Engineer: What surface of the target, a polyketide cyclase from Eubacteriales, does this minibinder cover?

Analyst: A hydrophobic patch of helix, strand and loop residues, bordered by acidic side chains. All structures and binding changes here come from calculation, not measurement.

Engineer: The target sequence is MKKFEAQVSLMTGKSDKEIWDIWTDIANWTKWDDSTKVEIDGAFQVGSTIRCHTEGDDEPRCMTIVSVKENEEFTDQTVLPFGKITTSHIIKSFEGNIQVTHKIVAEMNDDMAAMFGTEIFPHIQSGIFEALNRLINL

The 66-residue starting binder is SDDEEEIEKLRDKAEIALAFAKAFLKSRKKEYEEIEKAIEDDNADAEELREVIEKIREELKERIRF

Folding the sequences together gives this model.
Amino acid sequence: MKKFEAQVSLMTGKSDKEIWDIWTDIANWTKWDDSTKVEIDGAFQVGSTIRCHTEGDDEPRCMTIVSVKENEEFTDQTVLPFGKITTSHIIKSFEGNIQVTHKIVAEMNDDMAAMFGTEIFPHIQSGIFEALNRLINL
Amino acid sequence: SDDEEEIEKLRDKAEIALAFAKAFLKSRKKEYEEIEKAIEDDNADAEELREVIEKIREELKERIRF
């Protein structure tokens, strides 16, 4: 297994509750995420599946929530035949301001890692910045 | 031969690229079936396999969302 990590942290004037409300409002993820439709099968809790639809795709991207700490963090995970991708979403107070972090850790089979690192992961990196920037400016 | 070894390496790369496309792009299943057949064609040469790889790379670059 090879690991690829990226994160973006941005400061916001929004409160921790405002950020939490944005993250948990699944149907409105499309305001900051590139998906055209987002759904969840149940409550926002460990074990629930989030389905992200993209224009032109026949099937959604599916992620399972694996950790939830209200107003602090949630983590989801996508299992692939050749690895897995873990996305963490973290709120921290920093001198009276709120810092929001989106972090991605991708684990890939060794034979998949070269192409993943050169052709796929750079786009994931730029995507997380763009999405978080849109989120904090809602 | 060197040509045979190069073609085998290109098939491996094409299969990896196709695996990523199937996992991340989740559309055009008929197109992926046609690409898979092209990769498995015993008569495919190196240029054909390079074209398949490049086509998949362009789609991943333009369409991947996460």

How do they meet?

Analyst: The binder's first helix lies against target Phe82, Met112, Met115 and Phe116. The following loop meets the target's acidic loop around Asp57, while the third helix and tail reach target Glu119, His123 and Ile124.

Engineer: The first trial is F20L+K61R, in the first and third helices. What happens?

Analyst: Predicted binding improves, so this becomes the reference, the best design so far. Binder Leu20 keeps the phenylalanine's hydrophobic partners, target Phe82, Met112, Met115, Phe116 and Ile120. Where binder Lys61 simply rested against target His123, arginine hydrogen-bonds to that residue through backbone and forms a salt bridge with target Glu119. Its longer reach may help, but neither edit is tested alone.

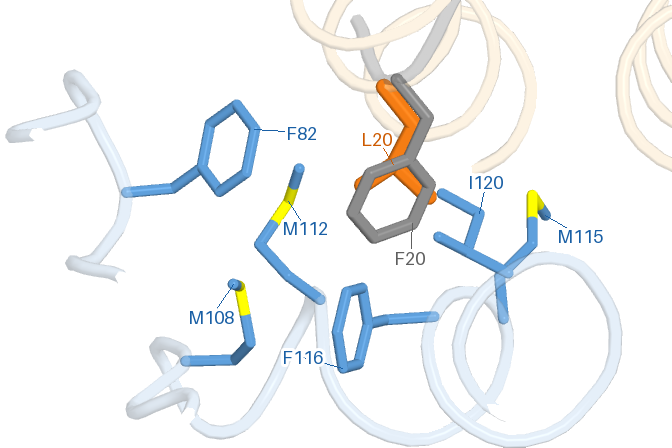
F20L beside target Phe82, Met112, Met115 and Phe116, with the old side chain gray, the new one orange and target residues blue. Each close-up shows one of several predicted models, with close polar atoms joined by dashes; the text follows the consensus of the predictions, so the two can differ.

Engineer: What about D41K, in a binder loop?

Analyst: Predicted binding is essentially unchanged, and the reference stays. Neither side chain has a lasting contact with the target, which probably explains why reversing the charge matters so little.

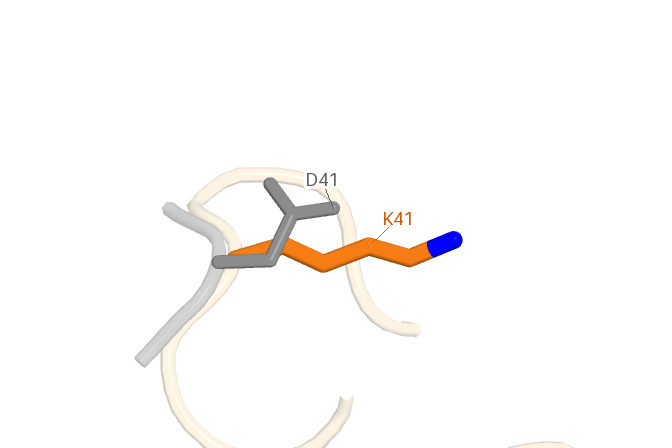
D41K, with no target residue near enough to draw.

Engineer: And L20R+R57Y, in the first and third helices?

Analyst: The calculation strongly disfavors the pair. No reliable binding arrangement emerges, so the new contacts are unknown. Arginine would put a charge where binder Leu20 sits among hydrophobic groups, and tyrosine cannot keep binder Arg57's salt bridge to target Glu119. Burying a charge seems the likelier problem.

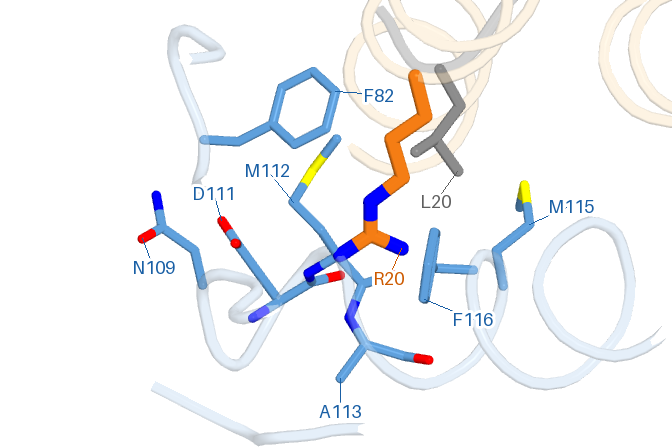
L20R laid onto the earlier design's pose, near target Phe82, Met112, Met115 and Phe116.

Engineer: How does I64L fare, in the tail?

Analyst: It is favored by the calculation and joins the reference. Leucine touches target Ile120 and His123, as isoleucine did. Binder Phe24 and Arg65 gain backbone hydrogen bonds to target Arg61, and binder Phe66 now touches it too, while binder Arg61 loses its backbone bond to target His123. Moving the side chain's branch point away from the backbone may let the tail settle better.

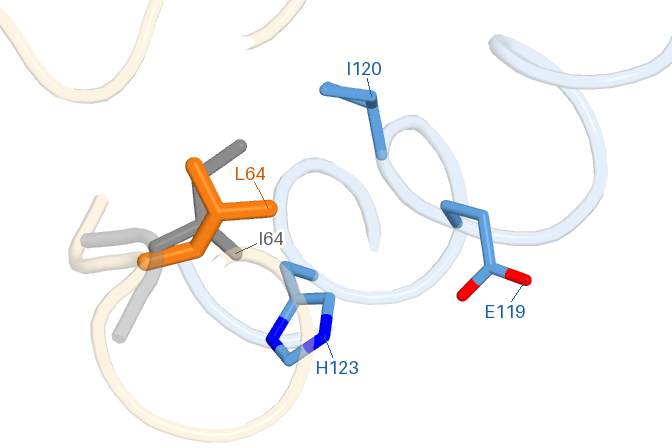
I64L beside target Glu119, Ile120 and His123.

Engineer: What does I16L+K29R+F66K do?

Analyst: Predicted binding falls sharply, so the edits are dropped. Binder Phe66, the terminal residue, lay against target Arg61, Ile120, His123 and Ile124, whereas lysine only grazes target Asp34. In the first helix, binder Leu16 loses isoleucine's contact with target Met115. Binder position 29, in the second helix, is marginal either way. Losing the aromatic anchor is a plausible cause, though it is not isolated.

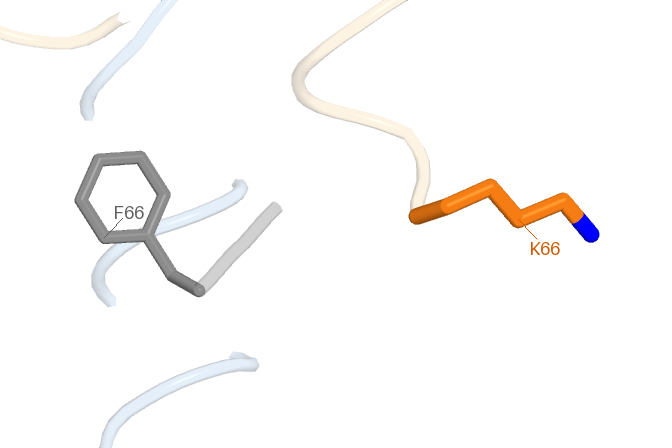
F66K with the old binder laid onto the new pose and no target residue close enough to draw.

Engineer: And the neighboring tail edit, R65Q?

Analyst: The calculation disfavors it, and the reference keeps arginine. Glutamine still touches target Thr54, but the backbone hydrogen bonds from binder positions 65 and 24 to target Arg61 disappear. Arginine's length and charge may help position the tail beside this acidic region.

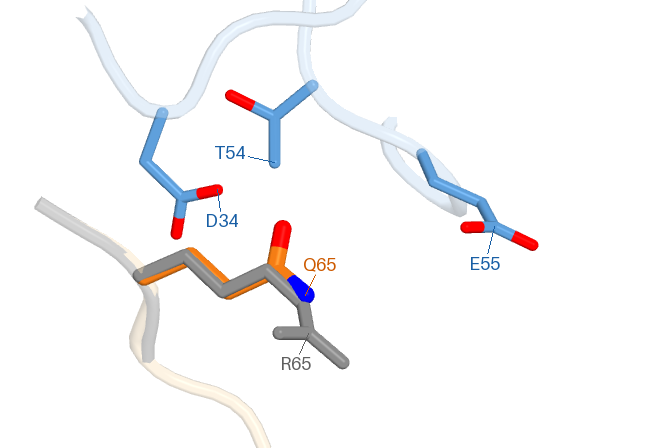
R65Q near target Asp34, Thr54 and Glu55.

Engineer: What about I16F+A17D, both in the first helix?

Analyst: Predicted binding is greatly reduced, with no dependable placement of the binder, so neither is kept. Binder Ile16 touched target Asp111, Met112 and Met115, and binder Ala17 also met that last methionine. A bulky ring could crowd this spot, and a carboxylate suits methionine poorly. Either could be responsible.

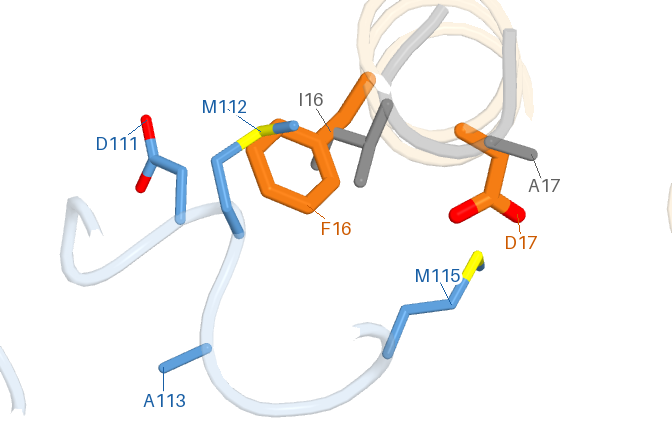
I16F+A17D laid onto the earlier design's pose, near target Asp111, Met112 and Met115.

Engineer: How does A23G+R57I+E59K come out?

Analyst: The calculation favors it, and all three edits enter the reference. In the third helix, binder Ile57 gives up arginine's salt bridge but still lies against target Met115 and Glu119. Binder Arg61 gains hydrogen bonds to target His123 and the backbone of Glu119. In the first helix, binder Gly23 only brushes target Leu80, Pro81 and Phe82, where alanine rested on Phe82. Binder position 59 has no lasting contact, though lysine could suit the acidic target. Individual contributions cannot be separated.

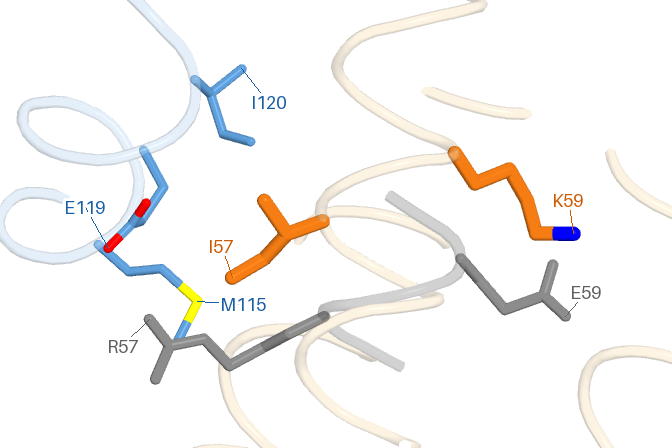
R57I+E59K, with target Met115, Glu119 and Ile120.

Engineer: And K13E+L20A, in the first helix?

Analyst: The pair is heavily disfavored by the calculation and is discarded. Binder Ala20 keeps target Phe82 and Met112 but cannot reach Met115 and Phe116 as leucine did. Binder Glu13 retains little of lysine's contact with target Met115. The binder shifts, and its Phe24 leaves target Ile85, suggesting that the hydrophobic center is underfilled.

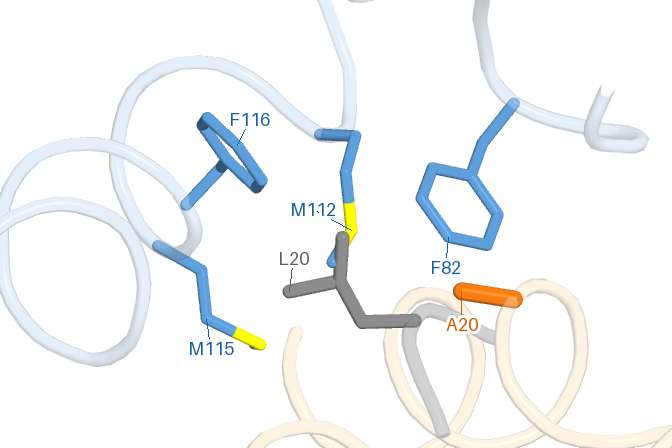
L20A among target Phe82, Met112, Met115 and Phe116.

Engineer: What if the edits are K13E+R63K?

Analyst: Predicted binding stays about level, and the reference stands. Binder Glu13 again has only a faint contact with target Met115. In the third helix, binder Lys63 trades arginine's salt bridge with target Asp57 for a hydrogen bond to the backbone of target Glu55. Since K13E is tolerated here, L20A is the likelier cause of the previous loss.

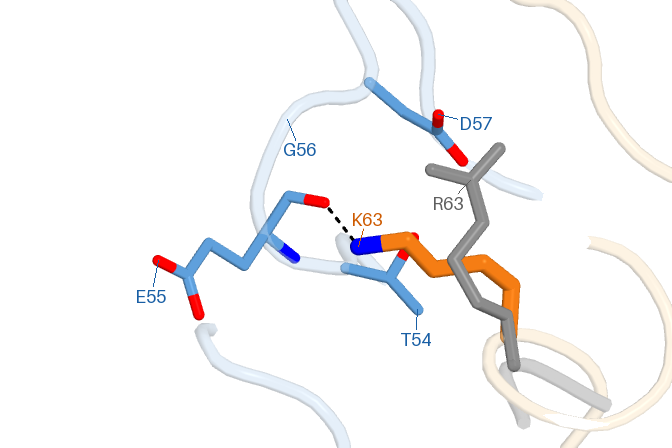
R63K beside target Thr54, Glu55, Gly56 and Asp57.

Engineer: What about A19K, in the first helix?

Analyst: The calculation is indifferent, so alanine stays. Both side chains touch target Met112. Lysine can probably offer its hydrocarbon stem while keeping its charge in water.

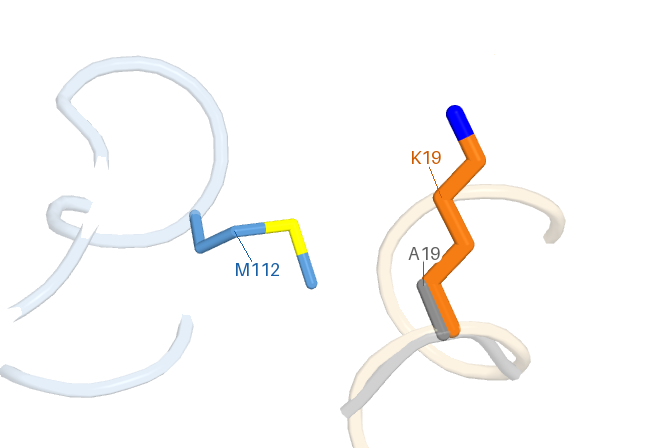
A19K beside target Met112.

Engineer: And F24L, further along that helix?

Analyst: There is no appreciable change in predicted binding, and phenylalanine is retained. Binder Leu24 keeps target Leu80 and Phe116 but loses Phe82 and Ile85. New contacts elsewhere, including binder Ile57 against target Ile120, may compensate. A ring appears optional here.

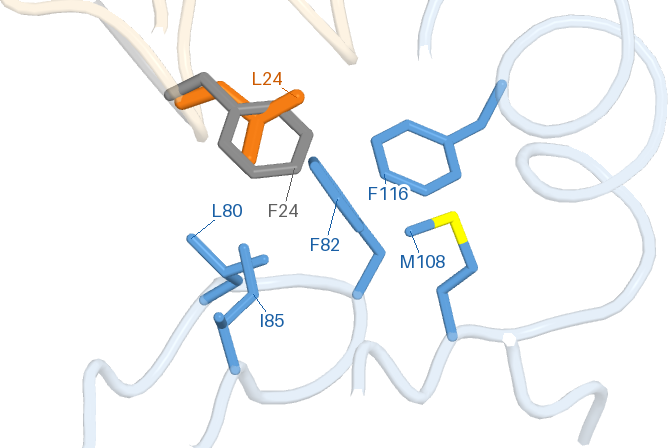
F24L among target Leu80, Phe82, Ile85 and Phe116.

Engineer: What happens with I16Q+E31T+R61E, one edit per helix?

Analyst: Predicted binding drops a long way, and the reference holds. Binder Glu61 keeps a hydrogen bond to target His123 but puts a negative charge near target Glu119, where arginine formed a salt bridge. Binder Gln16 preserves the methionine contacts and adds a hydrogen bond to the backbone of target Asp111. Binder Thr31 loses only a faint touch on target Gly56. Charge repulsion is a reasonable, unproven explanation.

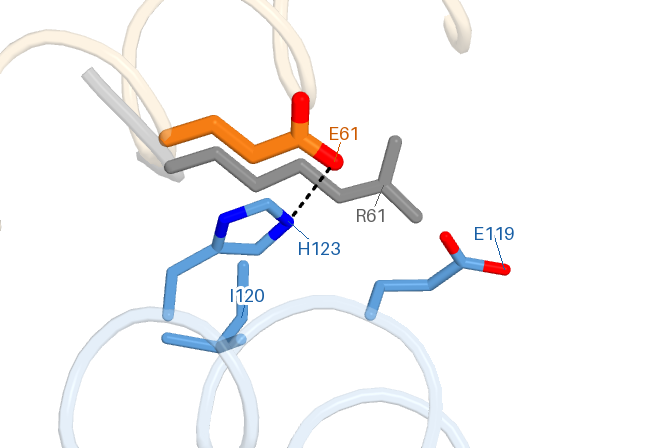
R61E near target Glu119, Ile120 and His123.

Engineer: How about R63Q by itself?

Analyst: It leaves predicted binding much the same and is not adopted. Binder Gln63 still touches target Thr54 and hydrogen-bonds to the backbone of target Glu55. Arginine's salt bridge to target Asp57 is gone, so that pairing seems dispensable.

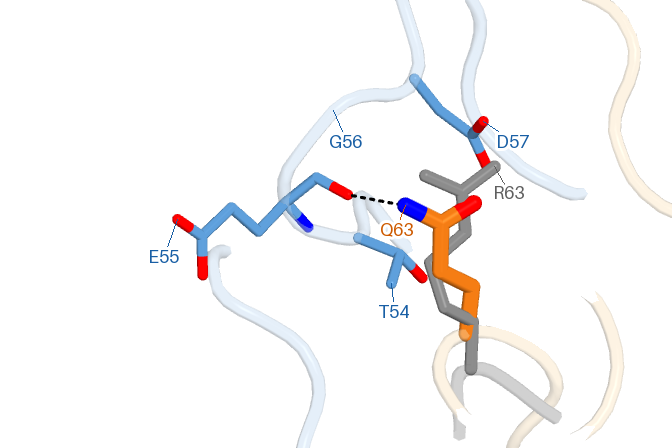
R63Q beside target Thr54, Glu55, Gly56 and Asp57.

Engineer: And K9E+L20A, both in the first helix?

Analyst: The calculation comes down strongly against them, leaving the reference in place. Binder position 9 has no lasting contact before or after. Binder Ala20 again loses target Met115 and Phe116, the binder moves, and its Phe24 parts from target Ile85 and Phe116. The repeated pattern points to the missing bulk of leucine.

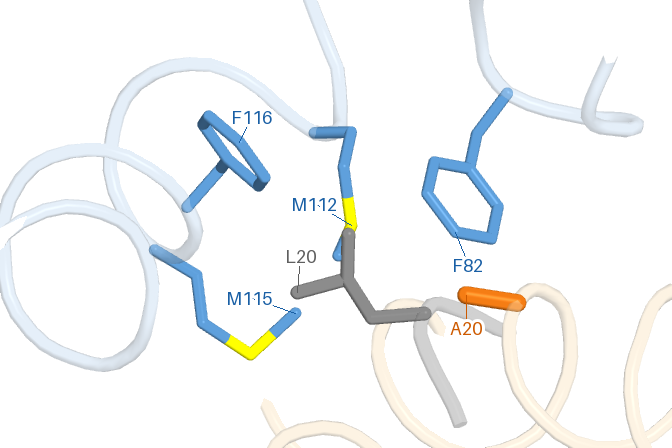
L20A with target Phe82, Met112, Met115 and Phe116.

Engineer: What does L25Y+S27I+R61H do?

Analyst: Predicted binding is much reduced, and none is carried forward. In the binder's loop, Tyr25 meets target Asp57 more fully than leucine did, but Ile27 loses serine's hydrogen bonds to that aspartate. Binder His61, probably mostly neutral, lacks the salt bridge to target Glu119 and the hydrogen bond to target His123. Either set of lost polar contacts could matter.

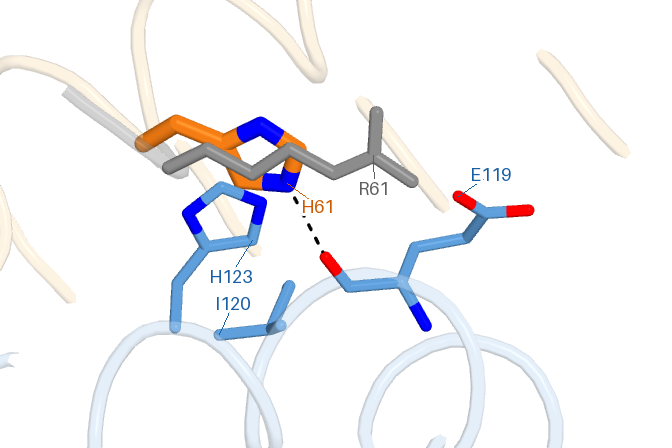
R61H near target Glu119, Ile120 and His123.

Engineer: And K9E+L25I+R63K?

Analyst: Predicted binding hardly moves, so the reference remains. Binder Glu9 stays clear of the target, and binder Ile25 skims target Asp57 as leucine did. Binder Lys63 keeps the salt bridge to that aspartate this time and adds a hydrogen bond to the backbone of target Glu55. Tolerance of K9E here further implicates L20A in the earlier losses.

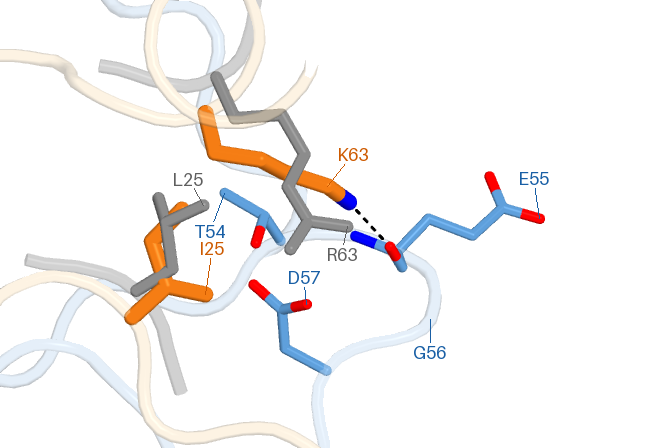
R63K+L25I, with target Thr54, Glu55, Gly56 and Asp57.

Engineer: What about A17K+R65V, in the first helix and tail?

Analyst: They are strongly disfavored by the calculation, which finds no trustworthy bound arrangement. Lysine may be too large or too charged for binder Ala17's place against target Met115. Valine cannot form the salt bridge that binder Arg65 makes with target Asp34 in this reference. The blame cannot be divided.

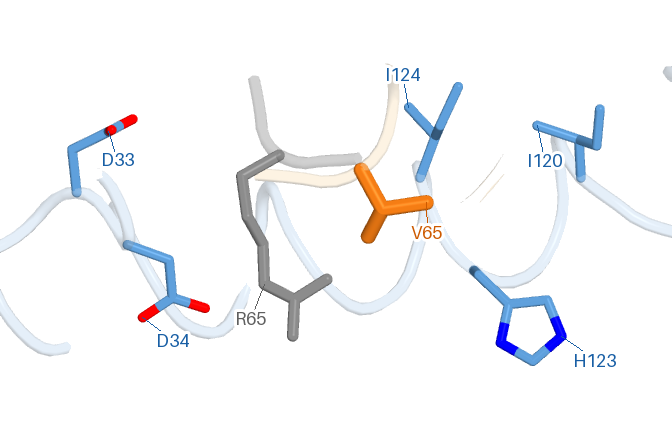
R65V laid beside target Asp33, Asp34, Ile120, His123 and Ile124.

Engineer: Which design is best overall?

Analyst: The one carrying F20L+A23G+R57I+E59K+K61R+I64L. Its predicted binding is far better than the starting design's, and its modelled interface is confident.

Its sequence is SDDEEEIEKLRDKAEIALALAKGFLKSRKKEYEEIEKAIEDDNADAEELREVIEKIIEKLRERLRF

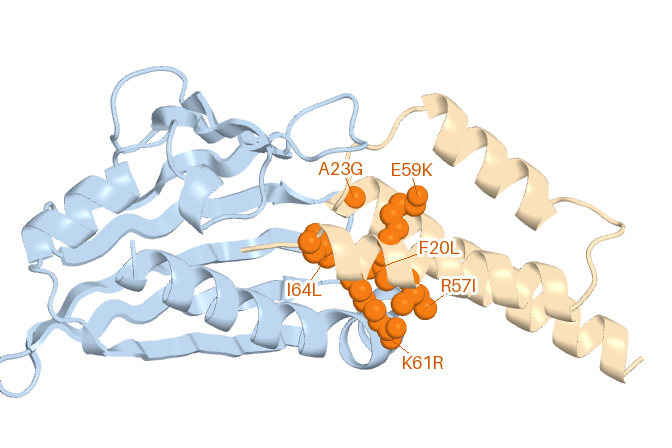
The final complex, with the target pale blue, the binder pale orange and side chains that differ from the start as orange spheres.

Engineer: So what does this target want from a binder?

Analyst: The predictions favor a well-filled hydrophobic center against target Phe82, Met112, Met115 and Phe116. That means a substantial nonpolar residue such as leucine at binder position 20, and phenylalanine or leucine at 24. The favored designs keep binder Ile16 and the small Ala17 against the methionines, and the best adds Ile57 beside target Met115.

Around that center, they favor binder Arg61 facing target Glu119 and His123, with Ser27 hydrogen-bonding to target Asp57. In the tail they prefer Leu64 and Arg65 and retain Phe66, which ends up against target Ile85, Ile104 and Ile124. Binder positions 9, 13, 19, 41 and 63 tolerate the substitutions tried.

They argue against alanine or arginine at binder position 20, charge at 17, lysine at 66, and losing the arginine at 61 or 65. Of these warnings, only the one for position 65 has an isolated edit behind it; the rest are inferred from combinations.